Biochemist: This site on a DUF402 domain-containing protein from Actinomycetes mixes aromatic rings with many acidic side chains. How does a nanobody cover the greasy parts while accommodating all that charge?

The target sequence is: MTRWFRTYWDEEDIWFYFEVDADGWVNRQVELRGPDGIPIVAASLTEWQQAQAAGRLSQYEATYGLTAESPVQEWDGYEPHALTAAEFEDVWNRARRHLRSNH

The starting nanobody is: QVQLQESGGGVVGPGGSLRLACAFSGRTFIIKAMAWFRQTPGEERDFVAAIRLGDGSTSYGDFVEGRFTITRDNAKNTVNLQMNFLKPEDTADYYCAASREVRVSEGGLYWGQGTQVTVSS

Structure prediction before any mutation:
């Protein structure tokens, strides 16, 4: 079952938002930096794979970033805060609009 | 934050083999690549090998000449360096590094404490 959560990285002042599949892999990821929550990453694993297959990976990563490159069961050193699907979707849509407009 | 611990160093004769391991823990979700560097006293750290966690792609320093292999254990937060056909000039402190960037040359590095490799006749 898909699940959603966020966690904070205090060294860089970044909130990470994750959509995670049943196997523990991140499908979509958002990163918001600073007190104003400025989006810096809003990436989809599916889109990343499509960009790789199309030879456009560098452009995709420059615009939207990338998702975590390991499954959640391998992670440690974080405190997850659960989100609803709707809460994640709102953050995703805002971040995608921001990054698309400012690239 | 991200913590790294190397192991597997030691003393070996020329032509011998060693296997180094690096366990990483902490905020592991921020890490995109792992690497090995080496250093002799008074010199800068030399790049040995790197692996990108997402796709498993690897790169090596020119002096490796096919003798070393970097691998990742997917069931563990561990990266290994298999070193074969060791030469006296491979004697150094070997450091594990974890990078927030997909290429270790772009910075964002966290370092281990090092493990000594000595190749002596």
């Amino acid at each position: 079952m898909t699940r959603w959560f966020r966690t904070y990285w205090d060294e860089e002042d970044i909130w990470f938002y994750f959509e995670v599949d049943a196997d523990g892999w991140v499908n979509r990821q958002v990163e918001l930096r600073g007190p104003d929550g400025i989006p810096i990453v809003a990436a989809s694993l599916t889109e990343w794979q499509q960009a790789q297959a199309a030879g456009r990976l560098s452009q995709y990563e420059a615009t939207y970033g990338l998702t975590a490159e390991s499954p959640v069961q391998e992670w440690d050193g974080y405190e997850p805060h659960a989100l609803t699907a709707a809460e994640f979707e709102d953050v995703w849509n805002r971040a995608r609009r921001h990054l698309r407009s400012n690239h | 934050q991200v913590q790294l611990q190397e192991s597997g160093g030691g003393v070996v004769g020329p032509g011998g083999s060693l296997r180094l391991a690096c366990a990483f823990s902490g905020r592991t979700f921020i890490i995109k690549a792992m690497a090995w560097f080496r250093q002799t006293p008074g010199e800068e750290r030399d790049f040995v090998a790197a692996i990108r966690l997402g796709d498993g792609s690897t790169s090596y320093g020119d002096f490796v000449e096919g003798r070393f292999t970097i691998t990742r254990d997917n069931a563990k937060n561990t990266v290994n360096l298999q070193m074969n056909f060791l030469k006296p000039e491979d004697t150094a402190d070997y450091y594990c590094a974890a990078s927030r960037e997909v290429r270790v040359s772009e910075g964002g590095l966290y370092w281990g404490q090092g493990t000594q490799v000595t190749v002596s006749s």

Structural biologist: We can follow that through mutations of the nanobody, numbering each chain sequentially rather than by an antibody scheme. Every structure and outcome here is computed, and none rests on a binding measurement. Each round is compared with the current lead, initially the starting design.

Biochemist: What does Arg100 to Lys do in CDR3?

Structural biologist: It is predicted to be tolerated, with no real gain. Lysine, also long and positive, keeps arginine's contact with target Trp9 and its salt bridge to target Glu12. The lead is unchanged.

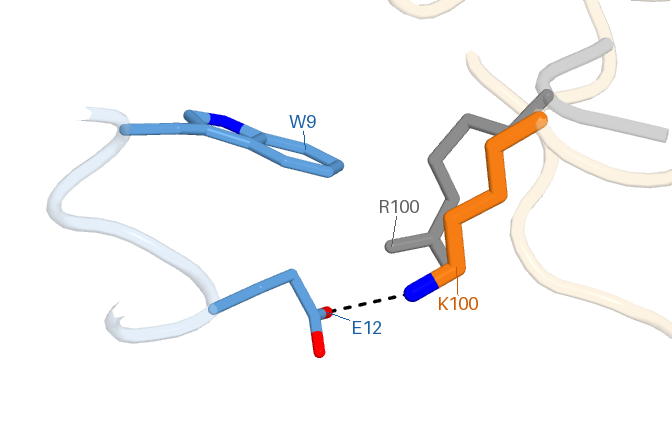
Arg100 to Lys near target Trp9 and Glu12, with the old side chain gray, the new one orange and target residues blue. In every panel, a dashed line is a polar contact in that particular model; the discussion ignores those that don't recur across predictions.

Biochemist: And Gly107 to Pro, in the same loop?

Structural biologist: Predicted binding is about the same. Proline restricts the backbone, but neither residue makes a lasting contact with the target, so glycine stays.

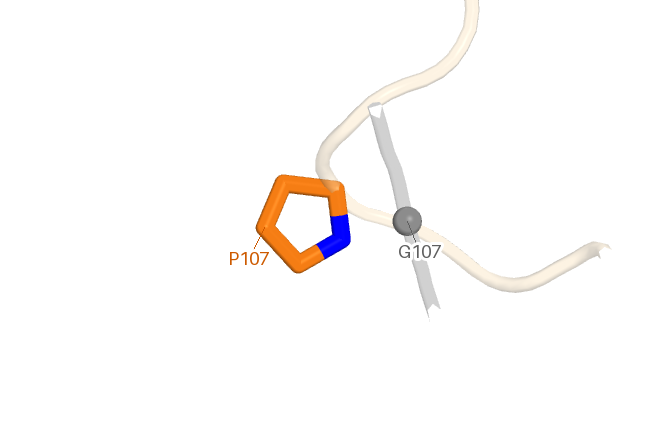
Gly107 to Pro, with the old binder overlaid on the new pose and no target residue close enough to draw.

Biochemist: What about Ala33 to Ser in CDR1?

Structural biologist: This is also predicted to be tolerated. Neither side chain steadily touches the target. Elsewhere, binder Gln1 gains a hydrogen bond to target Glu11, but the mutation is not adopted.

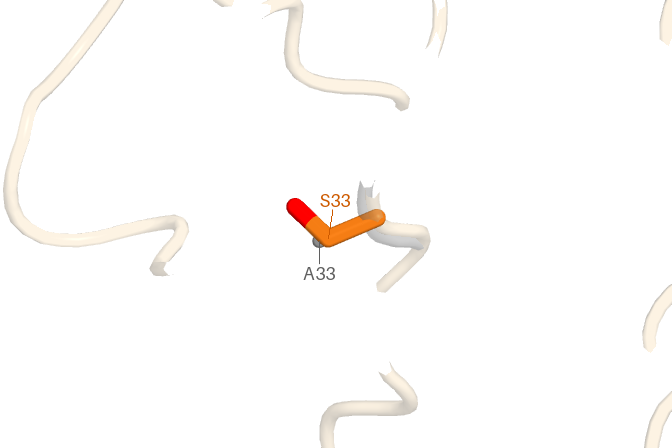
Ala33 to Ser, with no target residue close enough to draw.

Biochemist: How does Arg52 to Ser fare in CDR2?

Structural biologist: Predicted binding is weaker. Arginine forms salt bridges with target Glu61 and Glu69, which short, neutral serine cannot replace. Binder Gly54 also loses its backbone hydrogen bond to Glu69. This acidic patch appears to need the positive charge, and arginine stays.

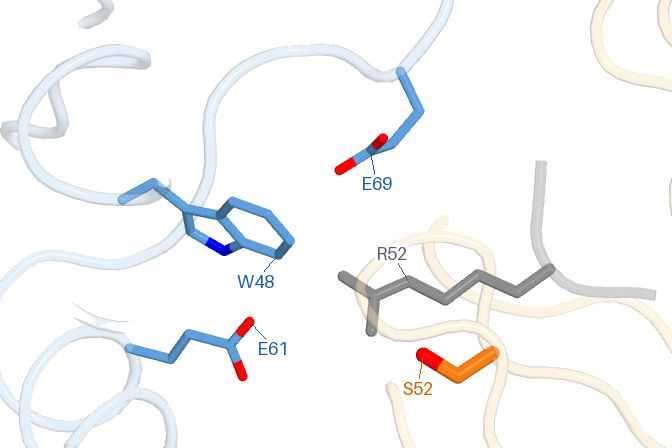
Arg52 to Ser near target Trp48, Glu61 and Glu69.

Biochemist: Take Phe29 to Ile, in CDR1.

Structural biologist: That is predicted to be severely damaging. Phenylalanine nestles among target Thr7, Phe16, Phe18, Trp75 and Tyr78, and with isoleucine no reliable binding arrangement emerges. A smaller, branched side chain probably cannot fill this aromatic pocket as a flat ring does.

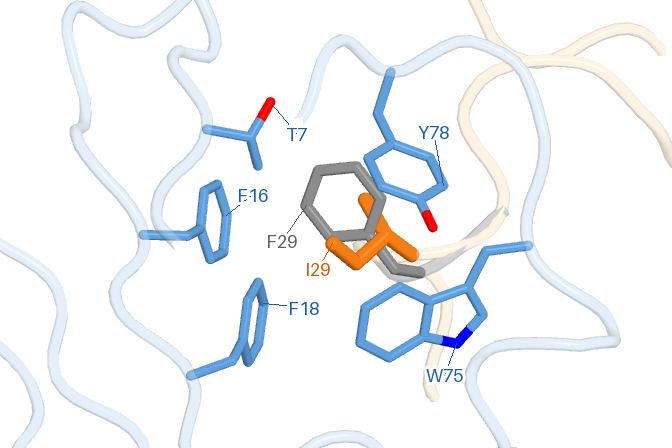
Phe29 to Ile among target Thr7, Phe16, Phe18, Trp75 and Tyr78.

Biochemist: What happens with Gly54 to Glu in CDR2?

Structural biologist: It is expected to reduce affinity sharply. Glycine's backbone hydrogen-bonds to target Glu69, whereas the mutant cannot be placed on the target with confidence. Added bulk and negative charge beside that glutamate are plausible causes.

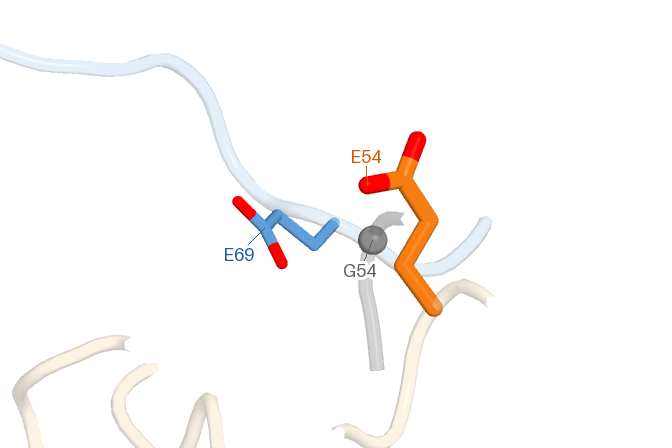
Gly54 to Glu near target Glu69.

Biochemist: And Phe29 to Ser?

Structural biologist: Predicted binding is far weaker, and the docking is uncertain. Small, polar serine would presumably leave the target's aromatic pocket largely empty. Phenylalanine stays.

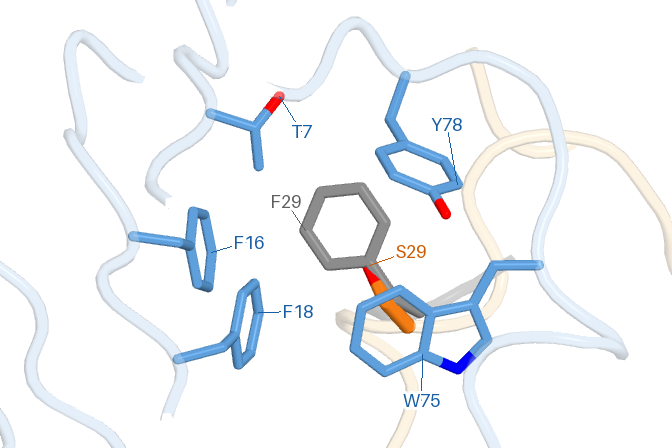
Phe29 to Ser among target Thr7, Phe16, Phe18, Trp75 and Tyr78.

Biochemist: What about Arg100 to Gln?

Structural biologist: It is predicted to be tolerated, leaving the lead unchanged. Glutamine still lies against target Trp9 but gives up the salt bridge to target Glu12, suggesting that this charge pair adds little. Elsewhere, binder Arg27 gains contact with target Gly77, and binder Gly54 loses its bond to target Glu69.

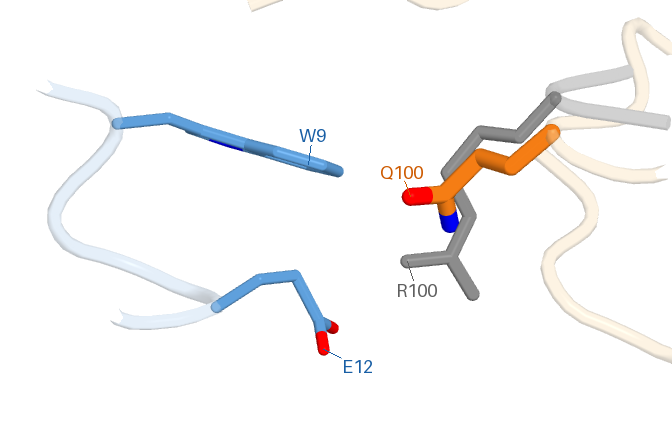
Arg100 to Gln near target Trp9 and Glu12.

Biochemist: What does Leu53 to Tyr do in CDR2?

Structural biologist: It is expected to enhance affinity, and it becomes the current lead. Leucine only grazes target Glu69, while tyrosine rests against it, plausibly offering a broader surface. Binder Lys32 trades contact with target Leu66 for a salt bridge to target Glu31, and framework Arg72 pairs with Glu69. The gain may be shared among these changes, although binder Asp55 now sits near the like charge of target Glu61.

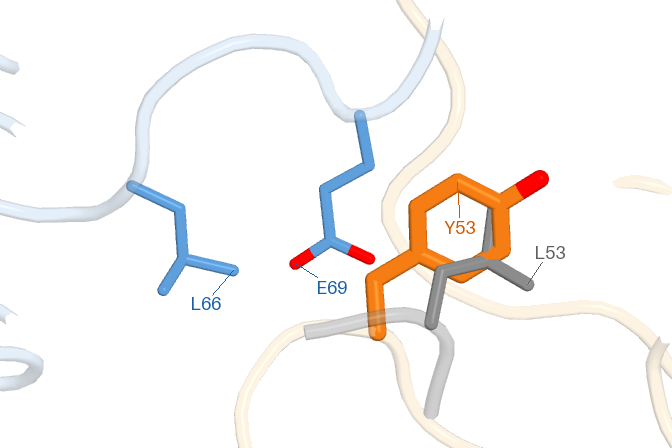
Leu53 to Tyr near target Leu66 and Glu69, with the old binder overlaid on the new pose.

Biochemist: And Asp55 to Glu, on that background?

Structural biologist: Predicted binding is stronger, so this is carried forward too. The charge remains close to target Glu61, but the longer residue now lies against target Leu57 and Glu61, and its backbone hydrogen-bonds to Glu61. These contacts with the helix seem to outweigh the repulsion.

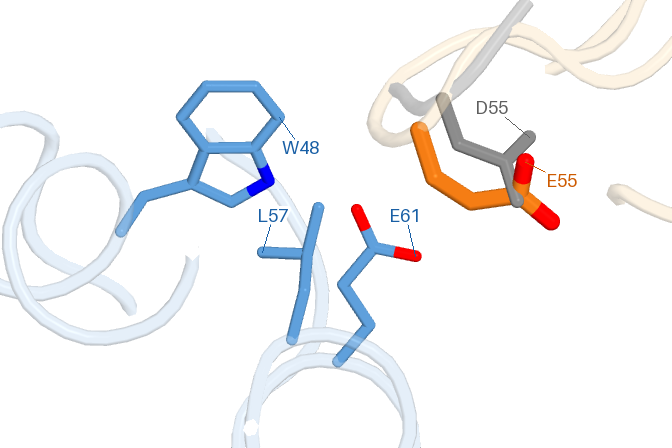
Asp55 to Glu near target Trp48, Leu57 and Glu61.

Biochemist: How does Phe29 to Tyr compare?

Structural biologist: It is predicted to be damaging, so phenylalanine stays. The ring touches the same pocket residues, but binder Glu55 loses its packing and backbone hydrogen bond with target Glu61. The hydroxyl may alter how the nanobody sits, though the pocket contacts alone do not explain the loss.

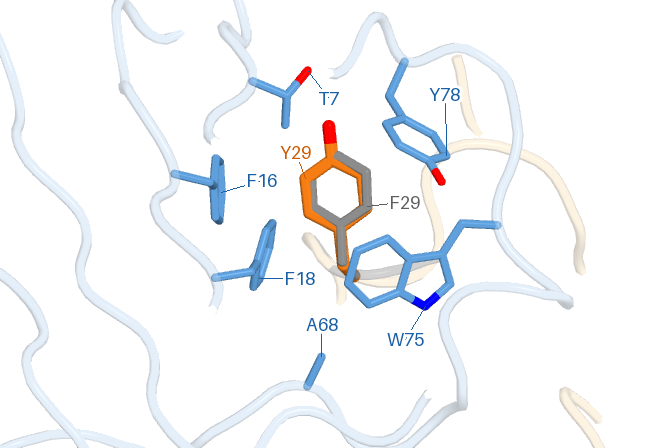
Phe29 to Tyr among target Thr7, Phe16, Phe18, Trp75 and Tyr78.

Biochemist: What about Lys32 to Leu in CDR1?

Structural biologist: Predicted binding is much weaker. Leucine meets target Leu66 but forfeits the salt bridge to target Glu31. Binder Arg27 shifts its bonding from target Asp76 to Tyr8 and Asp10, while binder Thr28 and Glu55 lose hydrogen bonds to target Ser70 and Glu61, respectively. Hydrophobic contact seems a poor substitute for lysine's charge, and lysine stays.

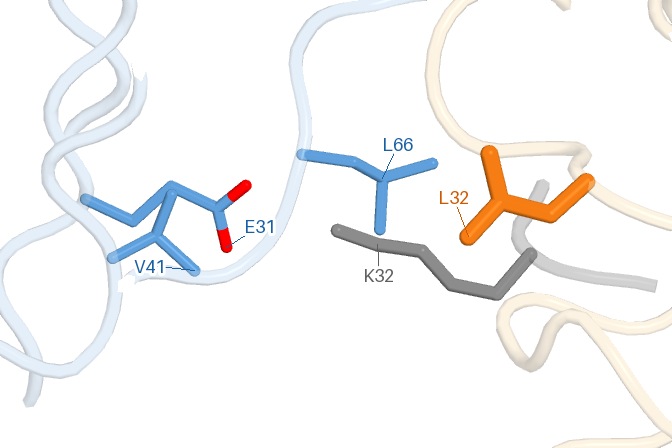
Lys32 to Leu near target Glu31, Val41 and Leu66.

Biochemist: What does Gly54 to Glu do in the current lead?

Structural biologist: Here too it is predicted to be severely damaging. Glutamate keeps the backbone bond to target Glu69 and touches both that residue and target Trp48, but it brings like charges together. Binder Lys32 loses its salt bridge, and binder Glu55 its backbone bond. Repulsion or crowding could explain both results at this position.

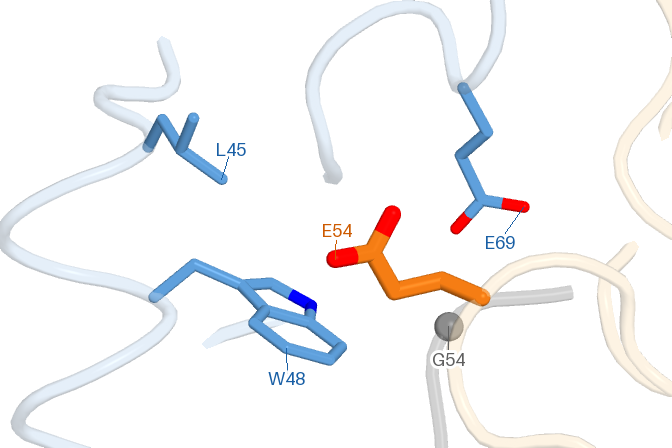
Gly54 to Glu near target Leu45, Trp48 and Glu69, with the old binder overlaid on the new pose.

Biochemist: And Lys32 to Trp?

Structural biologist: A large drop in affinity is expected. Tryptophan leans on target Leu66 and Ala68, the salt bridge to target Glu31 disappears, and the nanobody shifts. Binder Gly26 and Arg27 lose their backbone bonds to target Asp76, and new CDR1 contacts apparently fail to compensate. As with leucine, the lost charge is a likely factor.

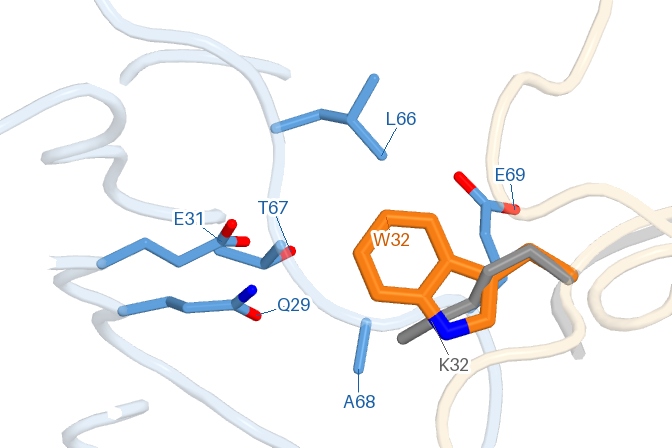
Lys32 to Trp near target Glu31, Leu66 and Ala68, with the old binder overlaid on the new pose.

Biochemist: How does Arg100 to Asn fare?

Structural biologist: It is predicted to be advantageous and becomes the current lead. By now, arginine no longer pairs with target Glu12 and sits near positively charged target Arg33. Neutral asparagine keeps the contact with target Trp9, and binder Tyr110 gains packing against that ring. Relief of repulsion may explain the gain; glutamine made no difference in the starting design, where that repulsion was not seen.

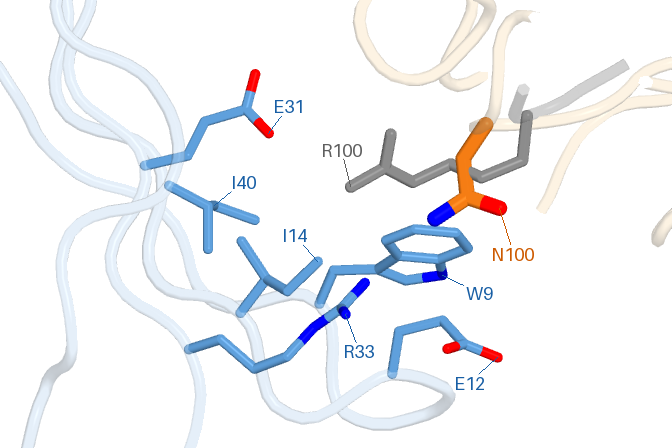
Arg100 to Asn near target Trp9, Glu12, Glu31 and Arg33.

Biochemist: What about Tyr53 to Trp?

Structural biologist: Predicted binding is far weaker, so tyrosine stays. Tryptophan merely brushes target Glu69. Binder Thr28 loses its bond to target Ser70, and binder Glu55 loses its packing and bond with target Glu61. The larger ring system probably cannot sit where tyrosine does.

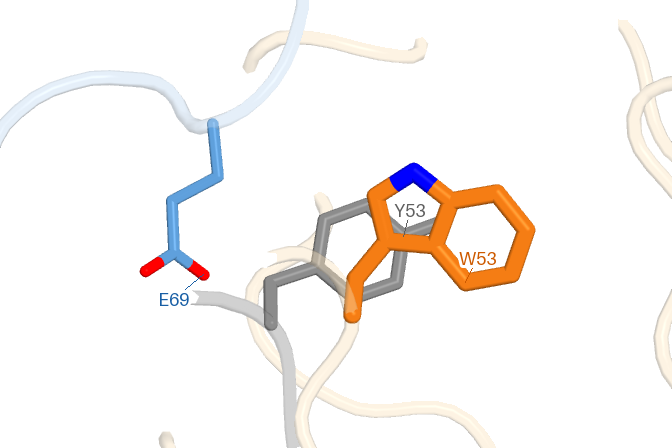
Tyr53 to Trp near target Glu69.

Biochemist: And Tyr110 to Arg in CDR3?

Structural biologist: That is predicted to be tolerated, without displacing the lead. Tyrosine touches and hydrogen-bonds to target Trp9 and Glu11. Arginine keeps the packing against Trp9 and forms salt bridges with target Glu11 and Glu12, apparently an even trade.

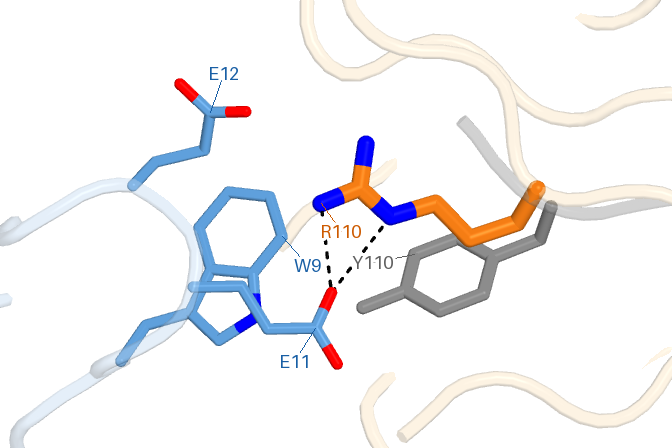
Tyr110 to Arg near target Trp9, Glu11 and Glu12.

Biochemist: What does Phe29 to Leu do?

Structural biologist: It is expected to reduce affinity greatly. Phenylalanine's seat in the target's aromatic pocket gives way to a complex with no dependable arrangement. Leucine is hydrophobic, like isoleucine, so the ring's size and shape seem to matter too.

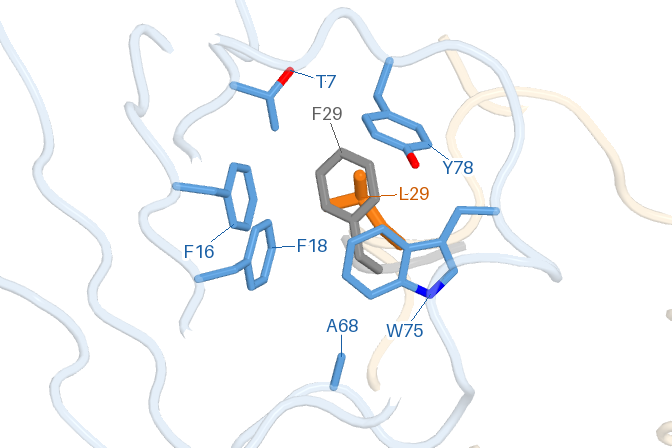
Phe29 to Leu among target Thr7, Phe16, Phe18, Trp75 and Tyr78.

Biochemist: Which design is best overall?

Structural biologist: The one combining Leu53 to Tyr, Asp55 to Glu and Arg100 to Asn. Its predicted binding is far stronger than the starting design's, and its interface is modelled with confidence.

Its sequence is: QVQLQESGGGVVGPGGSLRLACAFSGRTFIIKAMAWFRQTPGEERDFVAAIRYGEGSTSYGDFVEGRFTITRDNAKNTVNLQMNFLKPEDTADYYCAASNEVRVSEGGLYWGQGTQVTVSS

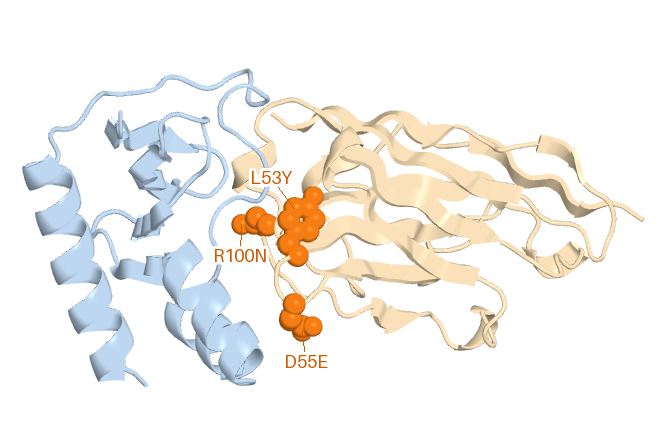
The final complex, with the target pale blue, the binder pale orange and side chains that differ from the start as orange spheres.

Biochemist: So what does this target want from a binder?

Structural biologist: The predictions favor phenylalanine at binder position 29, filling the aromatic pocket, with neighboring CDR1 residues hydrogen-bonded to target Asp76 and Ser70. They favor positive charge at binder Lys32 and Arg52, facing target Glu31 and Glu61, respectively. In CDR2, they prefer Tyr53 and Gly54 against target Glu69, and Glu55 reaching the helix at target Leu57 and Glu61. Beside target Trp9, neutral asparagine suits binder position 100, while position 110 accepts tyrosine or arginine.

They argue against aliphatic, small polar or hydroxyl-bearing replacements at binder position 29, hydrophobic ones at 32, serine at 52, tryptophan at 53 and glutamate at 54. Even on this acidic surface, they favor positive charge selectively, where it meets a carboxylate and stays clear of target Arg33.